# Side-chain swaps in a minibinder against a Burkholderiaceae H-NS protein

A binder for this site on an H-NS histone family protein from Burkholderiaceae has to cover a long, mostly helical strip of nonpolar side chains while accommodating the charges around it. Acidic and basic residues mix at one end, and aspartates lie beside aromatic rings at the other. The starting design, a 66-residue minibinder, lays two helices along this strip.

Target sequence: MTTYKELLARKQALDAEIEQARKEEADAALATIRETIAAFGFTPDDVFGTRRKSRTAQNITPRFRHPETGETWGGRGPRPRWLKGKDPEQFRVGS

Starting binder sequence: GPSPKQKVKNAFESAIAAADELIDGIEKNARSGSSRAKLKELKKIWKTMKKSFQKTIAEIEAEMKQ

Predicted starting complex, target first:
Amino acid sequence: MTTYKELLARKQALDAEIEQARKEEADAALATIRETIAAFGFTPDDVFGTRRKSRTAQNITPRFRHPETGETWGGRGPRPRWLKGKDPEQFRVGS
Amino acid sequence: GPSPKQKVKNAFESAIAAADELIDGIEKNARSGSSRAKLKELKKIWKTMKKSFQKTIAEIEAEMKQ
């Protein structure tokens, strides 16, 4: 005989399965889009890079960026005016 | 902390945001006319998928209010 407590346990188990299936669909959604982007022939540079940067050749990734204007400085040569008298580490881009 | 339904909703929202960002990046970075035609087609595919995901989010939201 199925008790009401047994029925509640089955409902709770089914609810958990539904949420797990939903989570798996969410996790897969981004993979699906990335695969579709690749199938259309877009490259990572098409997606992420407005400027192709060669670490061995032309441009050093900017080490510092002004938070308001977006002005950048690679860490070499004369300091820009927005960095004069300031600690550049507080403006460092990533690491 | 967030409920299991809230976590799943957040995962859908994050997937949508990430896909939107990828497509926006292509729109900003792709330079050829053939890239523009491909992007238009990709946007159509994503629009359909995005509507389906947004419907699932709405279902989860409704369930959380019961």

All structures and binding outcomes described here are computed predictions, and none comes from an experiment. Every swap is made in the binder, and each design is compared with the running best, which is initially the starting design.

## Design 1: Lys5→Arg

Lys5→Arg, near the start of helix 1, is predicted to weaken binding. The original lysine forms a salt bridge with target Glu19 while lying close to the like charge of target Arg22. Arginine keeps the positive charge, but its broader guanidinium group may fit this mixed patch less well. That inference is tentative, since the variant cannot be placed reliably on the target. Lys5 stays.

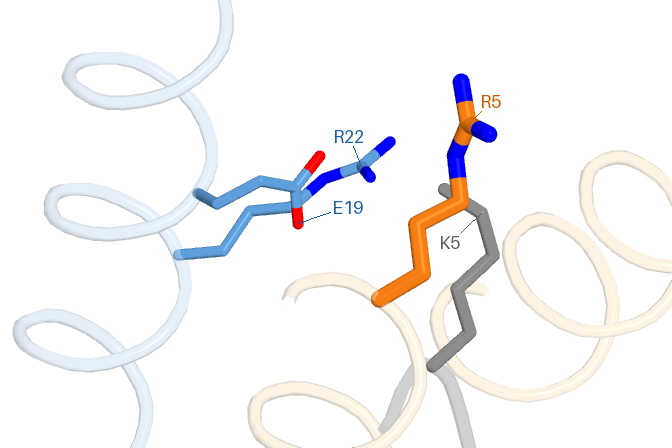
Lys5→Arg, with the old side chain in gray, the new one in orange, and target Glu19 and Arg22 in blue. Only one of the repeated predictions is pictured each time, with dashes for its possible hydrogen bonds; only those that persist from model to model count as bonds in the text.

## Design 2: Asn29→His

Asn29→His, at the far end of helix 1, leaves computed binding about the same. Asparagine rests against target Asp46 and Gly49 and hydrogen-bonds to the backbone of target Val47. Histidine keeps these interactions, reaches target Phe48 and adds a hydrogen bond to the Gly49 backbone, while binder Ala19 loses contact with target Ile33. The added contacts bring no net benefit, and Asn29 is retained.

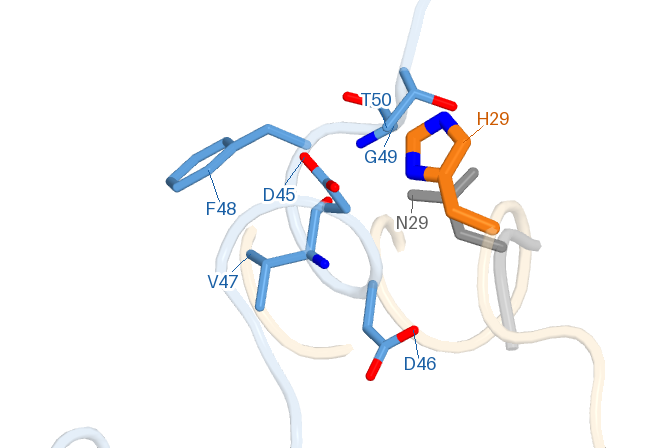
Asn29→His beside the target stretch from Asp45 to Thr50.

## Design 3: Val8→Ala

Val8→Ala, in helix 1, is expected to enhance affinity. Valine lies against target Glu19, Arg22 and Lys23, whereas alanine reaches only Glu19. Nearby, binder Pro4 now meets target Glu19, and binder Ala11 meets target Lys23. Farther off, binder Ala19 and Met49 lose contact with target Ile33 and Thr32, respectively, and binder Glu59 loses its salt bridge to target Arg22.

A plausible reading is that the small methyl group lets this part of the helix settle closer to the target. Alanine also favors a helix more than β-branched valine does. This design becomes the running best.

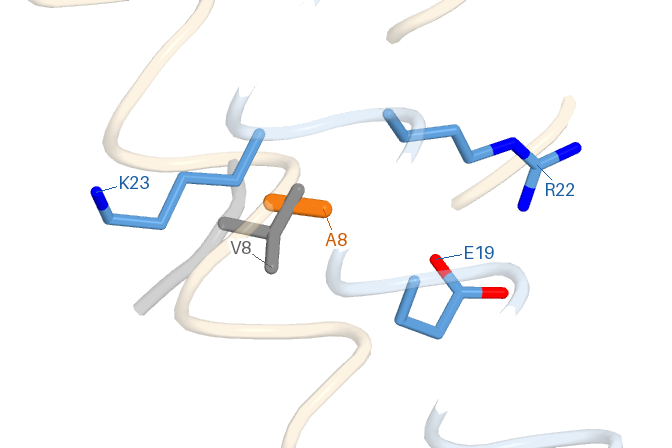
Val8→Ala with target Glu19, Arg22 and Lys23.

## Design 4: Glu41→Asp

Predicted affinity is essentially unchanged by Glu41→Asp in helix 2. Both acids lie against target Phe40, and binder Ala19 regains contact with target Ile33. The extra methylene of glutamate appears to matter little beside the aromatic ring. The swap is not carried forward.

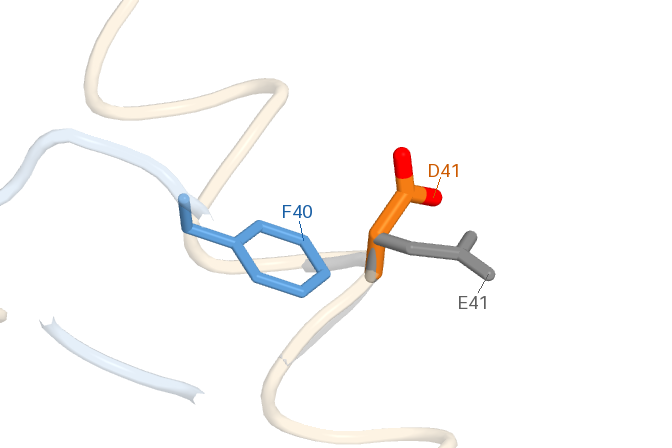
Glu41→Asp next to target Phe40.

## Design 5: Glu41→Ala

With Glu41→Ala, computed binding again holds steady. Alanine still touches target Phe40 despite having no carboxylate. Because glutamate, aspartate and alanine fare alike, neither charge nor reach seems important at this position. The running best keeps Glu41.

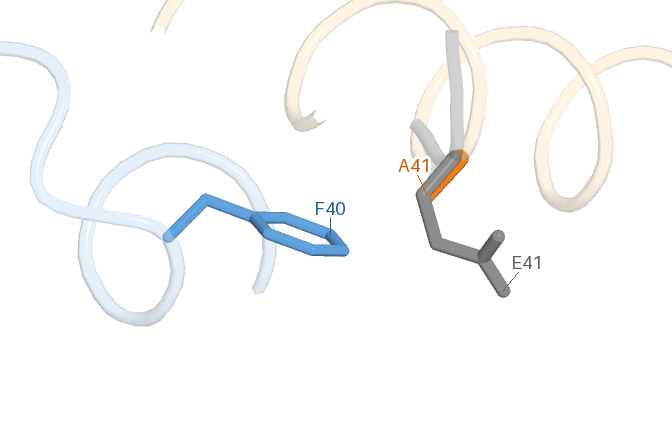
Glu41→Ala next to target Phe40.

## Design 6: Ser35→Lys

Ser35→Lys, at the start of helix 2, is predicted to strengthen binding. Serine only grazes target Phe42, whereas lysine lies along target Phe42 and Asp46 and forms a salt bridge with the aspartate. Lysine probably suits this spot because its methylene chain can cover the ring while its terminal amine reaches the neighboring acid. Lys35 joins Ala8 in the running best.

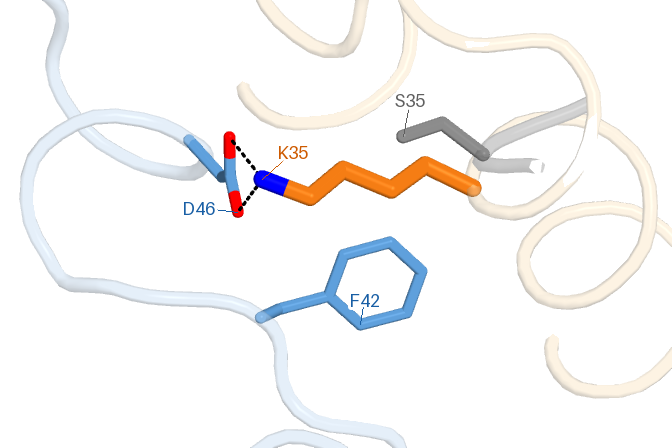
Ser35→Lys with target Phe42 and Asp46.

## Design 7: Lys7→Glu

The charge reversal Lys7→Glu, in helix 1, is expected to have little effect on affinity. Lysine makes no lasting contact with the target, and glutamate only brushes target Lys23. An opposite charge nearby seems to offer little when no salt bridge forms. Lys7 is kept.

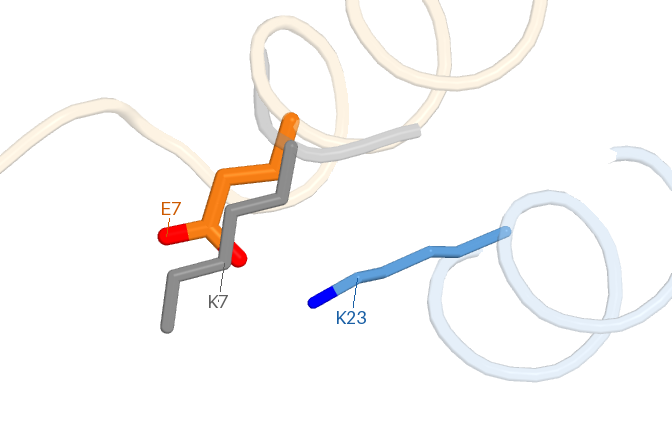
Lys7→Glu near target Lys23.

## Design 8: Ala18→Glu

Ala18→Glu, midway along helix 1, makes no clear difference to computed binding. Glutamate preserves alanine's contact with target Leu30 and adds a salt bridge to target Arg34. The cost of taking water away from the charges and ordering flexible side chains may offset their attraction. The running best is unchanged.

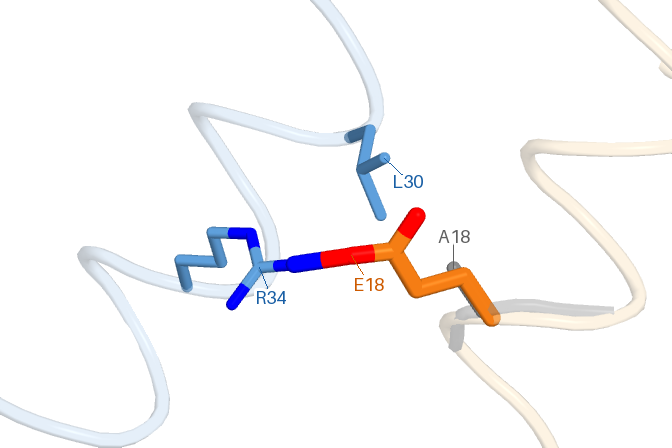
Ala18→Glu with target Leu30 and Arg34.

## Design 9: Ala18→Glu and Phe53→Met

Computed binding goes up when Ala18→Glu is combined with Phe53→Met in helix 2. Binder Glu18 again touches target Leu30 and pairs with target Arg34, and methionine takes over the phenylalanine's contact with target Ala29. Contacts also firm up between binder Leu22 and target Val47, binder Leu42 and target Phe42, and binder Met49 and target Thr32.

Since Ala18→Glu alone is neutral, the difference points to Met53, acting either by itself or together with Glu18. A flexible methionine may fit against the small target alanine more easily than a rigid ring, letting the other nonpolar side chains seat better. Both swaps are carried forward.

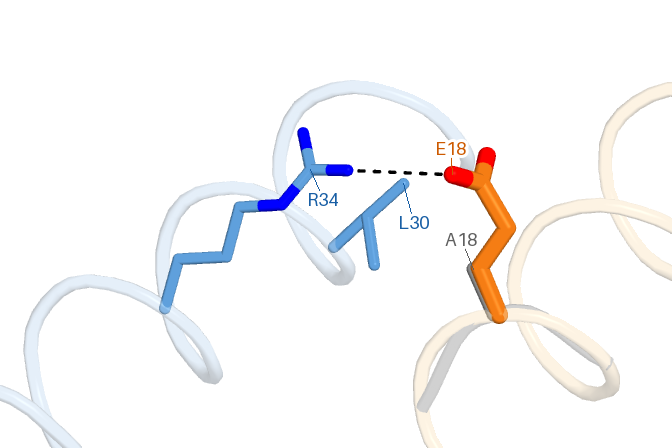
Ala18→Glu in the paired design, with target Leu30 and Arg34.

## Design 10: Ala8→Asn and Gly25→Trp

Together, Ala8→Asn and Gly25→Trp, both in helix 1, are predicted to weaken binding sharply. Where alanine simply touches target Glu19, asparagine hydrogen-bonds to its side chain and backbone and also meets target Arg22. Gly25 lies just within reach of target Asp46 and Val47, while tryptophan rests against target Val47 and Arg51.

Binder Phe12 gains contact with target Glu25, but binder Lys5 and Ala11 no longer lie against target Glu19 and Lys23, and binder Asn29 loses its hydrogen bond to the target Val47 backbone. Losses at both ends suggest that the added bulk displaces helix 1, although neither swap can be singled out. Both are dropped.

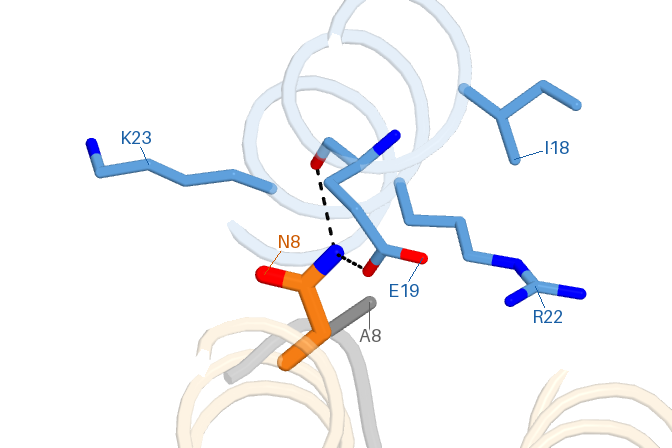
Ala8→Asn with target Ile18, Glu19, Arg22 and Lys23.

## Design 11: Lys47→Ala

After Lys47→Ala in helix 2, expected affinity stays about level. Neither side chain engages the target in a sustained way, which probably explains why the charge can be removed. The running best retains Lys47.

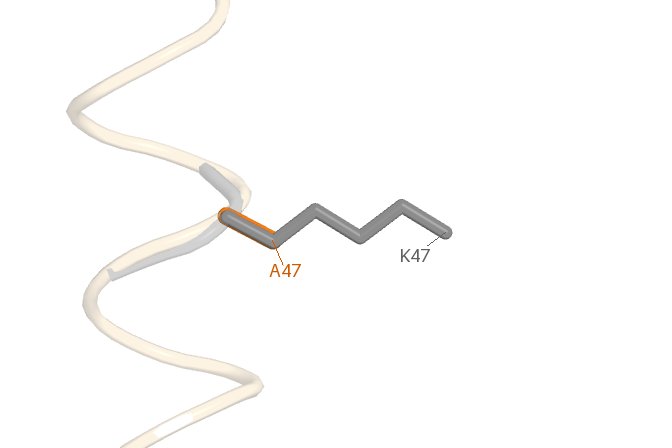
Lys47→Ala, with no target residue close enough to be drawn.

## Design 12: Ala8→Gln and Gly25→Leu

Ala8→Gln with Gly25→Leu is expected to reduce affinity greatly. In the running best, Ala8 touches target Glu19, and Gly25 skims target Asp46 and Val47. The variant has no dependable modelled arrangement on the target, so its contacts cannot explain the result. As in design 10, both small residues are enlarged at once, which is consistent with crowding at one or both positions. Ala8 and Gly25 remain.

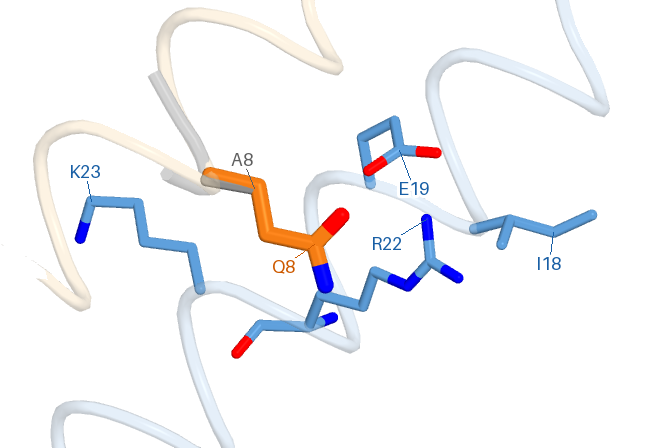
Ala8→Gln, with the variant laid onto the earlier design's pose, beside target Ile18, Glu19, Arg22 and Lys23.

## Design 13: Lys7→Glu

Lys7→Glu, now in a binder carrying Glu18 and Met53, leaves predicted binding much as it is. Neither residue at position 7 holds a contact with the target. Binder Phe12 picks up target Glu25, while binder Ala8 slips away from target Glu19. The charge at position 7 appears unimportant in both backgrounds, and the swap is not adopted.

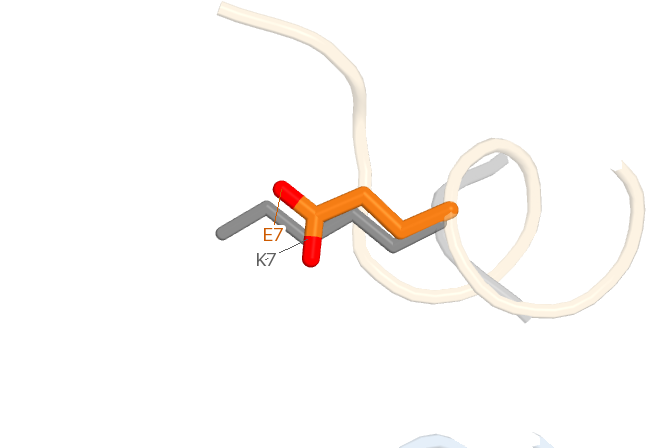
Lys7→Glu, with no target residue near enough to be shown.

## Design 14: Ile60→Val and Glu63→Ala

With Ile60→Val and Glu63→Ala, near the end of helix 2, computed binding goes down. Valine keeps isoleucine's contact with target Arg22. Glu63 forms a salt bridge with that arginine while sitting near the like charge of target Glu19, and alanine reaches neither. Elsewhere, binder Phe12 gains contact with target Glu25, and binder Lys5 is no longer close to target Arg22.

Losing the salt bridge may outweigh the relief of like-charge repulsion, but the smaller valine could also contribute. Neither swap is kept.

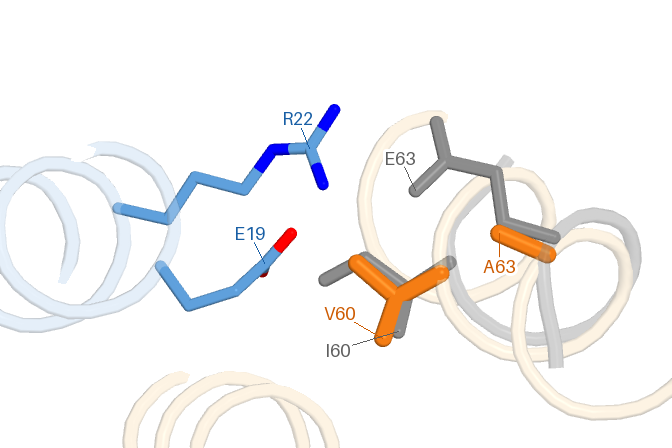
Ile60→Val and Glu63→Ala with target Glu19 and Arg22.

## Design 15: Leu42→Phe and Glu63→Ile

The helix 2 swaps Leu42→Phe and Glu63→Ile bring a large drop in computed binding. Binder Leu42 nestles among target Thr36, Ile37, Phe40 and Phe42. The new phenylalanine keeps the other neighbors but loses target Phe42, and Ile63 trades the salt bridge with target Arg22 for a glancing contact. Binder Met49 also parts from target Thr32, and binder Lys5 from target Arg22.

The ring may be too bulky or rigid for the leucine's niche, and the lost charge pair may add to the cost, but their shares cannot be separated. Leu42 and Glu63 stay in the running best.

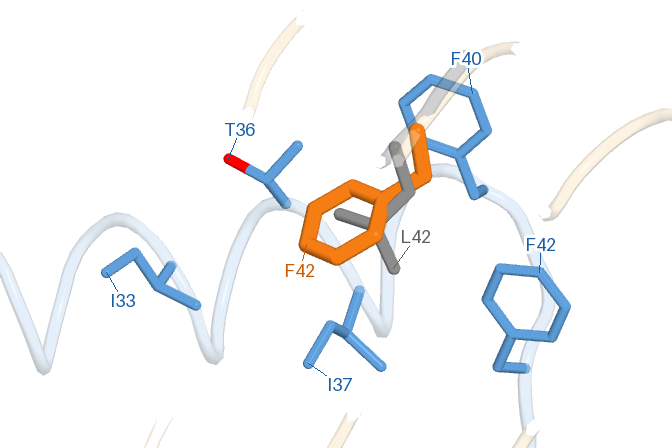
Binder Leu42→Phe among target Ile33, Thr36, Ile37, Phe40 and Phe42.

## Design 16: Lys65→Ala

Lys65→Ala, at the tip of helix 2, is not expected to shift affinity appreciably. Neither residue has a persistent partner on the target, so the position appears to lie outside the interface. Binder Phe12 gains contact with target Glu25 without evident benefit. Lys65 is retained.

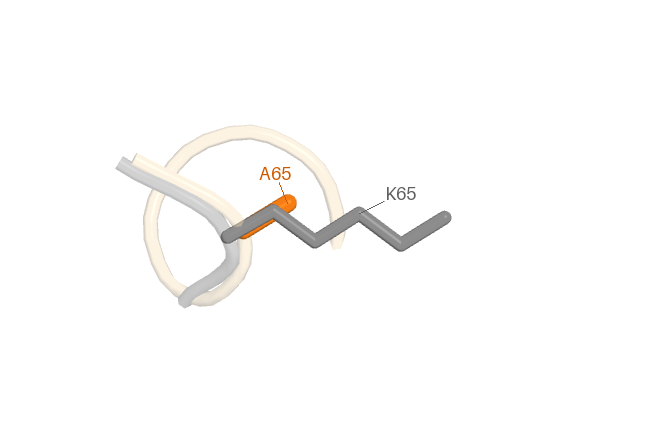
Lys65→Ala, with no target residue close enough to appear.

## Design 17: Lys38→Met

Lys38→Met, early in helix 2, is predicted to leave binding about the same. Lysine lies against target Phe40 and Phe42 and hydrogen-bonds to the Phe40 backbone, whereas methionine touches only target Phe42. Binder Met49 loses target Ile33, and binder Phe12 gains target Glu25. The contacts do not explain why these losses are tolerated. The running best keeps Lys38.

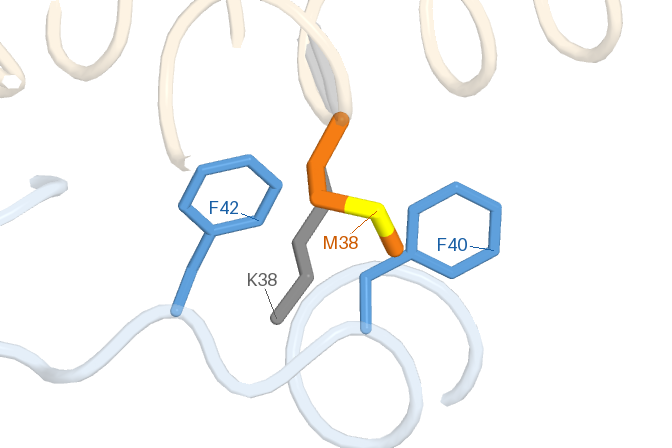
Lys38→Met with target Phe40 and Phe42.

## The overall best design

Design 9 ranks best overall, differing from the start by Val8→Ala, Ala18→Glu, Ser35→Lys and Phe53→Met. It is predicted to bind far more strongly than the starting design, and its interface is modelled with confidence.

Final binder sequence: GPSPKQKAKNAFESAIAEADELIDGIEKNARSGSKRAKLKELKKIWKTMKKSMQKTIAEIEAEMKQ

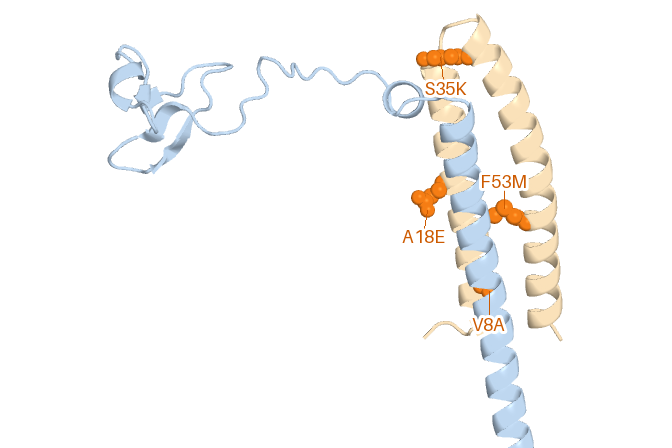
The whole final complex, with the target in pale blue, the binder in pale orange and the side chains that differ from the start as orange spheres.

## What this target wants from a binder

The predictions favor a continuous nonpolar face along the target's strip. Binder Leu22, Ile26, Leu42 and Ile45 cover the cluster of target Ile37, Phe40, Phe42, Val47 and Phe48, while binder Phe12, Trp46, Met49 and Met53 follow the target helix from Arg22 to Ile33. Most of these positions are never varied, so their role is inferred from contacts. At position 53, methionine is favored over phenylalanine, at least alongside Glu18.

Around that face, the favored design pairs charges. The clearest case is a long, basic side chain at binder position 35, spanning target Phe42 and Asp46. At the opposite end, binder Lys5 pairs with target Glu19, and binder Ile60 and Glu63 give target Arg22 a nonpolar neighbor and an acidic partner. Added polar contacts do not always help, as His29 and Glu18 show when each is introduced alone.

The predictions also favor small residues where helix 1 approaches the target, with alanine at position 8 and, less certainly, glycine at position 25. They argue against enlarging both together, against arginine at position 5, and against removing Glu63 while also shrinking Ile60 or making Leu42 aromatic. The swaps tried at binder positions 7, 29, 38, 41, 47 and 65 make little difference to computed binding.